# Shaping a nanobody against a RelE/StbE toxin

Our target was a RelE/StbE-family mRNA interferase, the toxin of a type II toxin-antitoxin system from Candidatus Woykebacteria.

Target sequence: MKIKRTPKFKRSYKERIAIKPSLVKELEDSLQLFIESPSNPLLKDHPLVEEKFGLRSFSVNQEIRIVYQKTKNGLTLYDIGTHKQVY

The site combined the target's N-terminal strand, M1 to R5, with helical surfaces that included K10, Y13 and a stretch from V24 to E36.

The binder was a nanobody, numbered here sequentially along its chain: QVQLQESGGGLVAAGGSLRLSCAASGNIFRVLKMGWYRQAPGKERELVASITRRRYADYADSVKGRFTISRDNAKNTVYLAMASLKPEDTAVYYCAALVFLGSHFFEDLAEVLEYWGQGTQVTVSS

Its CDR3 ran along the target's strand and reached the helices, while CDR1 and CDR2 met the area around target E36. Nothing you will see was made or assayed; every structure and binding effect was computed. Each variant was built on the best design so far, the working design, and compared with it.

## CDR3 beside the strand

We began in CDR3 with L109->P, which scored above the starting nanobody. The leucine had only grazed target I3, and the proline grazed I3 and K4. Next door, binder D108 gained a hydrogen bond to the backbone of target R5, so proline may have stiffened the loop in a useful shape. This became the working design.

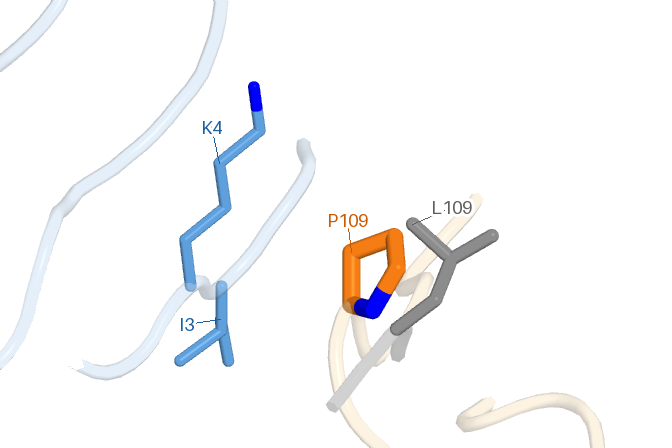
L109->P beside target I3 and K4, with the old side chain gray, the new one orange and target residues blue. Each close-up shows one of several predicted models, with close polar atoms joined by dashes; some don't hold up in repeat predictions, and the text doesn't count them.

Pairing L98->W with A110->D, both in CDR3, gave a far poorer predicted binder. L98 had brushed target I35, and A110 had made a backbone hydrogen bond with target I3. The variant could not be placed reliably, and either the added bulk or the charge might have been responsible.

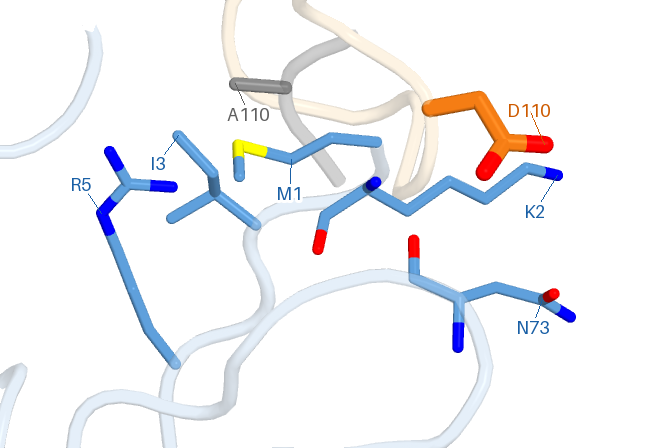
A110->D laid onto the earlier design's pose, near target M1, K2, I3 and R5.

## CDR1 against the helix

In CDR1, L32->F was inferior by the score. The ring lay against target Q32, I35 and E36, just as leucine had. Elsewhere, binder R54 gained a salt bridge to target D29 and binder F106 packed more widely, but D108 lost its bond to the R5 backbone. Perhaps the larger side chain shifted the fit.

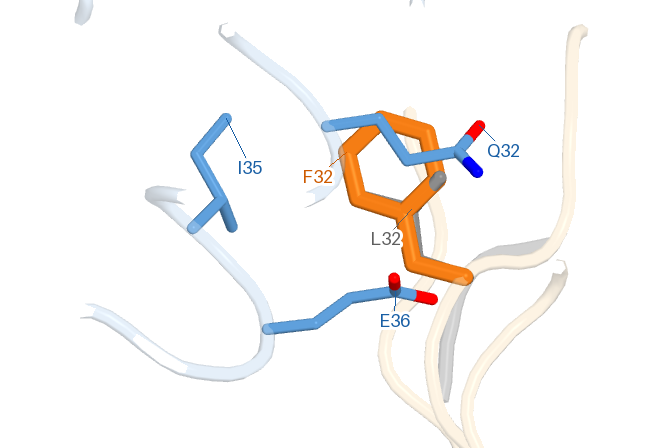
L32->F with target Q32, I35 and E36.

At the same position, L32->K scored far below the working design. No dependable pose emerged. You might expect lysine to suit target E36, but covering the hydrophobic I35 probably mattered more, leaving leucine the best fit of the three.

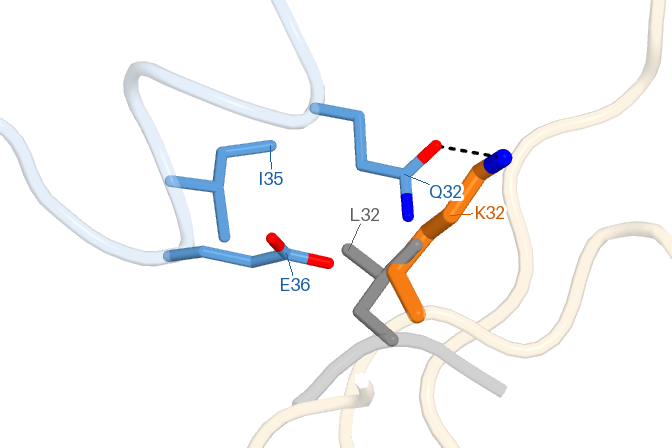
L32->K with target Q32, I35 and E36.

## CDR3 between helix and strand

Next came F105->H with D108->Q, a much poorer predicted binder. F105 had rested on target E28 and L31 and bonded through its backbone to R5. D108 had held the R5 backbone and formed a salt bridge with target K10. Both replacements merely skimmed R5, so hydrophobic packing and a charge pair disappeared together.

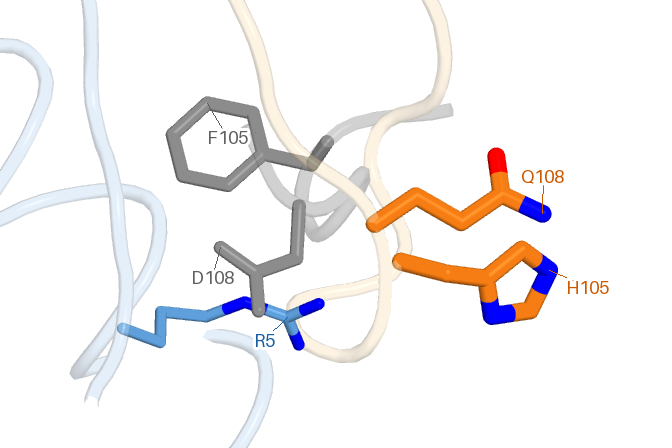
F105->H and D108->Q near target R5, with the old binder laid onto the new pose.

Combining R30->T in CDR1 with F105->Y was greatly inferior by the score, and left the pose uncertain. Threonine could not reproduce R30's salt bridge with target E28, and tyrosine added a hydroxyl to a ring that had sat against hydrophobic L31. Either could have hurt.

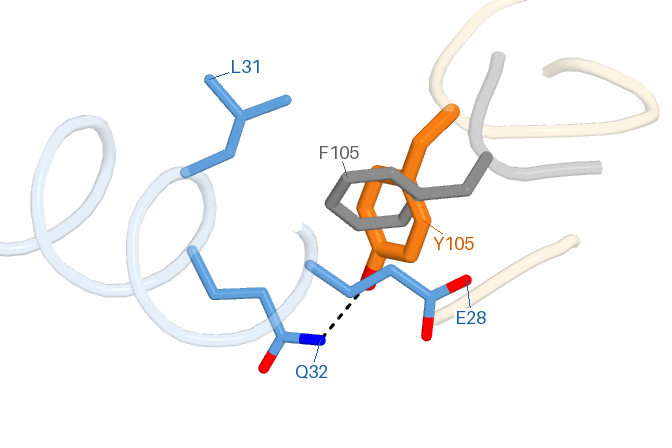
F105->Y with target E28, L31 and Q32.

The CDR3 pair F106->Y and E111->Y scored above the working design. F106 had touched target R5, Y13, V24, L27 and E28; tyrosine concentrated on Y13, packing against it and adding a hydrogen bond. E111 had hardly reached target M1 and K2, whereas Y111 lay against K2, as P109 now did too. An aromatic ring can cover a lysine's aliphatic stem, though we could not divide the credit between the mutations. Both were carried forward.

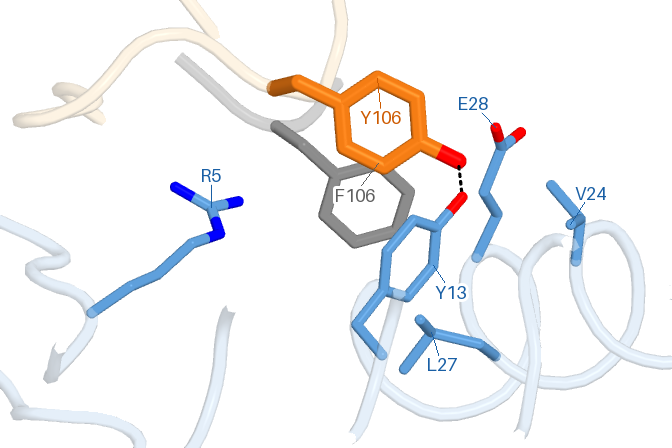
F106->Y among target R5, Y13, V24, L27 and E28.

Y111->F then scored about level with the working design. Both rings leaned on target K2, suggesting that the hydroxyl contributed little. The tyrosine stayed.

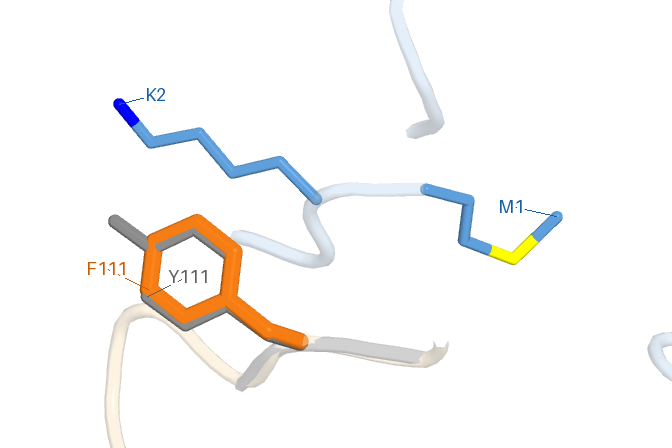
Y111->F beside target M1 and K2.

## Around target E36 and the strand

With K33->M in CDR1 and P109->A in CDR3, the score fell far below that of the working design. Methionine kept the packing and its own backbone bond to target E36, but lacked lysine's hydrogen bond to the E36 backbone. Alanine only brushed target K2 and I3, and D108 let go of the R5 backbone. That fitted a shaping role for proline without isolating it.

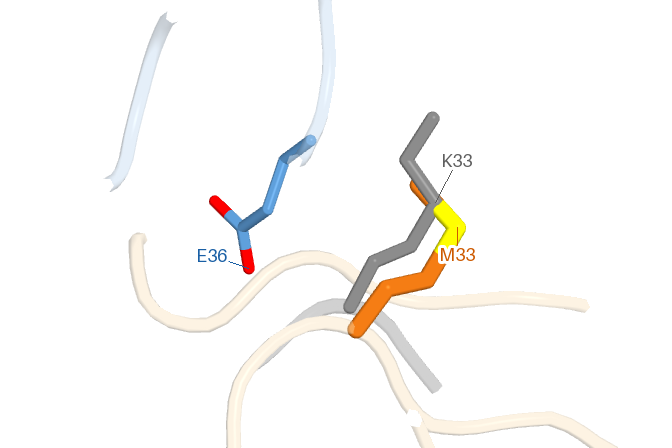
K33->M beside target E36.

P109->Y together with A110->D made a far poorer predicted binder. Locally it looked attractive: Y109 lay on target K2 and K4, while D110 kept the backbone bond to I3 and added a salt bridge with R5. However, binder K33 lost packing and a hydrogen bond at target E36, D108 lost its R5 backbone bond, and binder R30 came near the like-charged target K25. The new contacts apparently came at the expense of the wider fit.

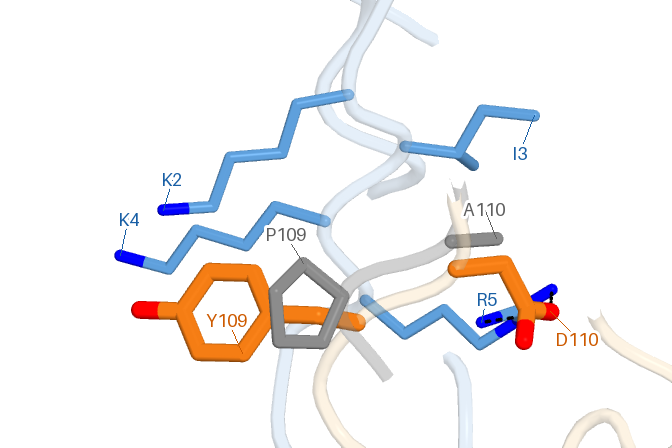
A110->D and P109->Y along target K2, I3, K4 and R5.

We then saw F105->Y with V112->I, also in CDR3, which was much inferior by the score. V112 had joined backbones with target M1 and nestled against I35, where isoleucine might have been crowded. Both variants containing Y105 lacked a trustworthy pose, which cast suspicion on the hydroxyl, although it was never tried alone.

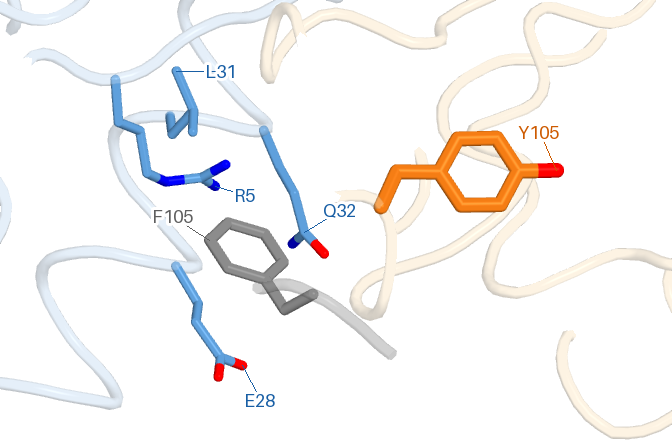
F105->Y laid onto the earlier design's pose, with target R5, E28, L31 and Q32.

K33->S with L98->N scored below the working design. Serine, like methionine, stayed against target E36 but lost the hydrogen bond to its backbone. Asparagine gave up leucine's light touch on I35 and E36 and found no lasting partner. Either loss could have explained the drop.

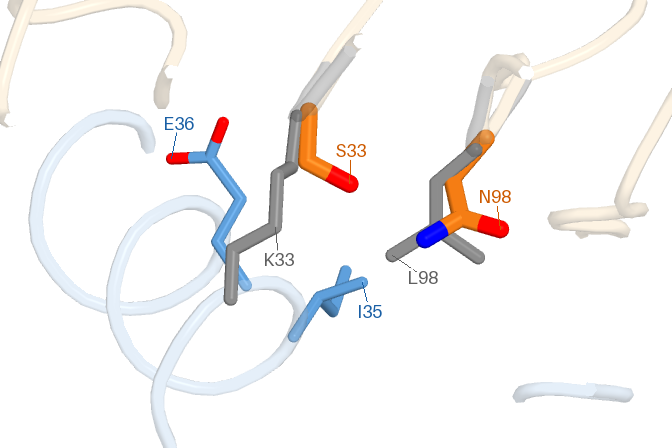
K33->S and L98->N near target I35 and E36.

## The length of CDR3

Y106->L plus A110->F proved a far poorer predicted binder. Leucine touched target R5 and Y13 and bonded to R5 through its backbone, but had no hydroxyl to offer Y13. F110 kept the backbone bond to target I3 and added packing there, while binder R30 lost a hydrogen bond to target Q32. The missing hydroxyl or the extra bulk may have outweighed the gains.

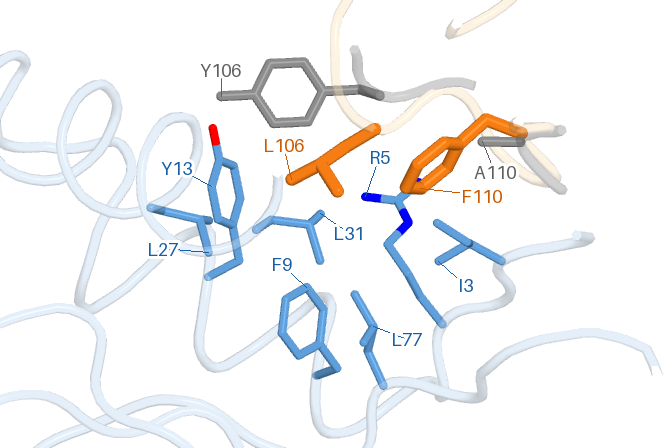
Y106->L and A110->F, with target residues including I3, R5, F9 and Y13.

Further along CDR3, L113->F was superior by the score. Both side chains made only glancing contact with target M1, so the contacts did not explain the gain. It joined the working design.

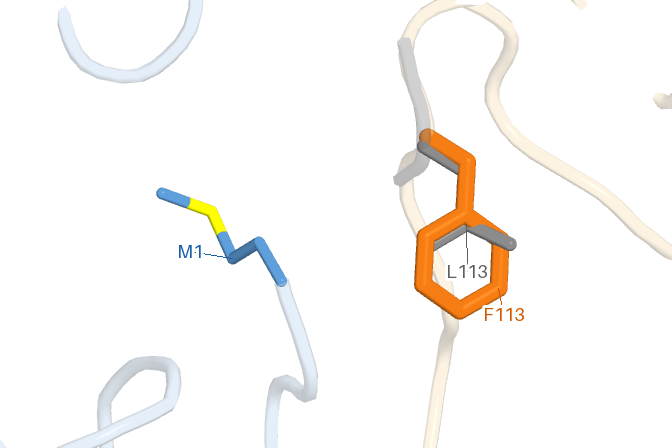
L113->F beside target M1.

D108->N with Y111->P scored far below that design. Neutral asparagine settled against target K4, giving up the K10 salt bridge and the R5 backbone bond. Proline abandoned the packing on target K2 and scarcely reached M1. The backbone bond to R5 also passed from binder F105 to Y106, suggesting that the loop had shifted.

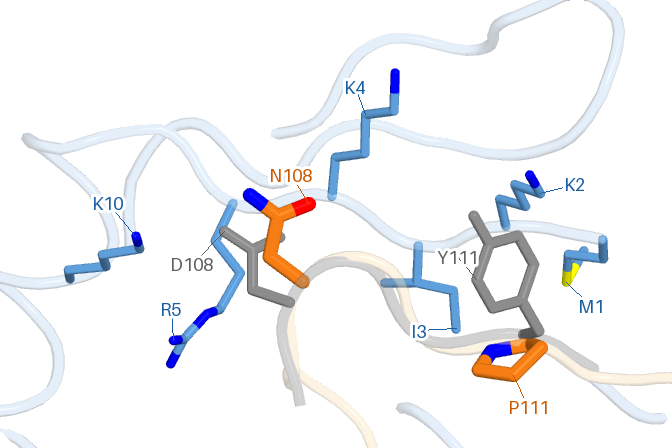
D108->N and Y111->P with target M1 to R5 and K10.

On its own, A110->P was far inferior by the score. Proline retained a backbone bond with target I3 and packed against it, but D108 lost its R5 backbone bond and its packing on K10. Proline restricts the backbone and has no amide hydrogen to donate, so it plausibly distorted the pairing with the strand.

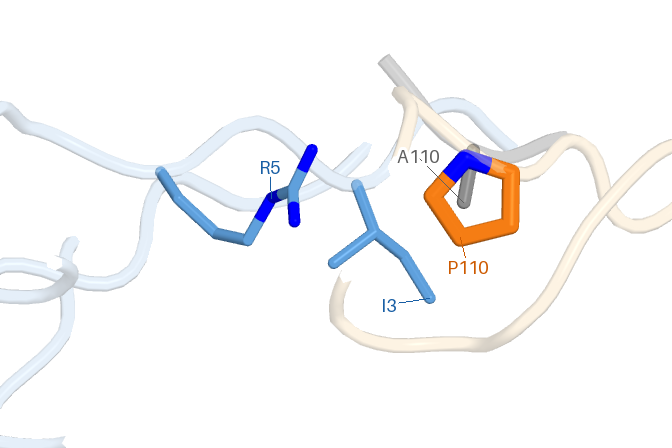
A110->P beside target I3 and R5.

## The whole interface

The best design carried F106->Y, L109->P, E111->Y and L113->F. It was a far better predicted binder than the starting nanobody, with a confidently modelled interface.

Its sequence: QVQLQESGGGLVAAGGSLRLSCAASGNIFRVLKMGWYRQAPGKERELVASITRRRYADYADSVKGRFTISRDNAKNTVYLAMASLKPEDTAVYYCAALVFLGSHFYEDPAYVFEYWGQGTQVTVSS

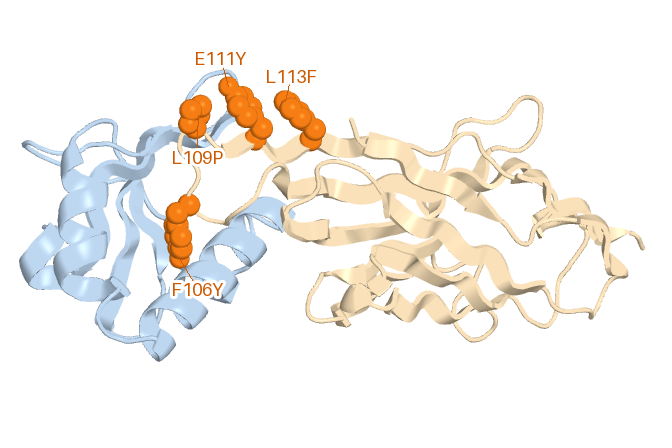
The final complex, with the target pale blue, the binder pale orange and side chains that differ from the start as orange spheres.

So what did this target want? The predictions favored a CDR3 that followed its N-terminal strand, with backbone bonds from binder V112 to M1, A110 to I3, and F105 and E107 to R5. They favored proline at binder position 109, a small alanine at 110 and an aromatic ring at 111 against target K2. At 108 they favored aspartate, bridging target K10 and the R5 backbone, although it was only ever replaced alongside another mutation. Phenylalanine at 113 helped for reasons that remained unclear.

On the helices, the favored binder residues were F105 against target L31, Y106 against Y13, and the moderately sized hydrophobic L32 and V112 against I35. Y106's hydrogen bond was absent from the final model, so its packing was the steadier feature. Binder R30 paired with target E28, while K33, T52 and R53 surrounded E36.

The predictions argued against lysine or phenylalanine at binder position 32 and proline at 110. With less certainty, because the mutations came in pairs, they also discouraged bulk or charge at 110, polar rings at 105, and removing the charges at 30, 33 or 108. Extra local contacts did not pay off when they came with a looser hold on the R5 backbone.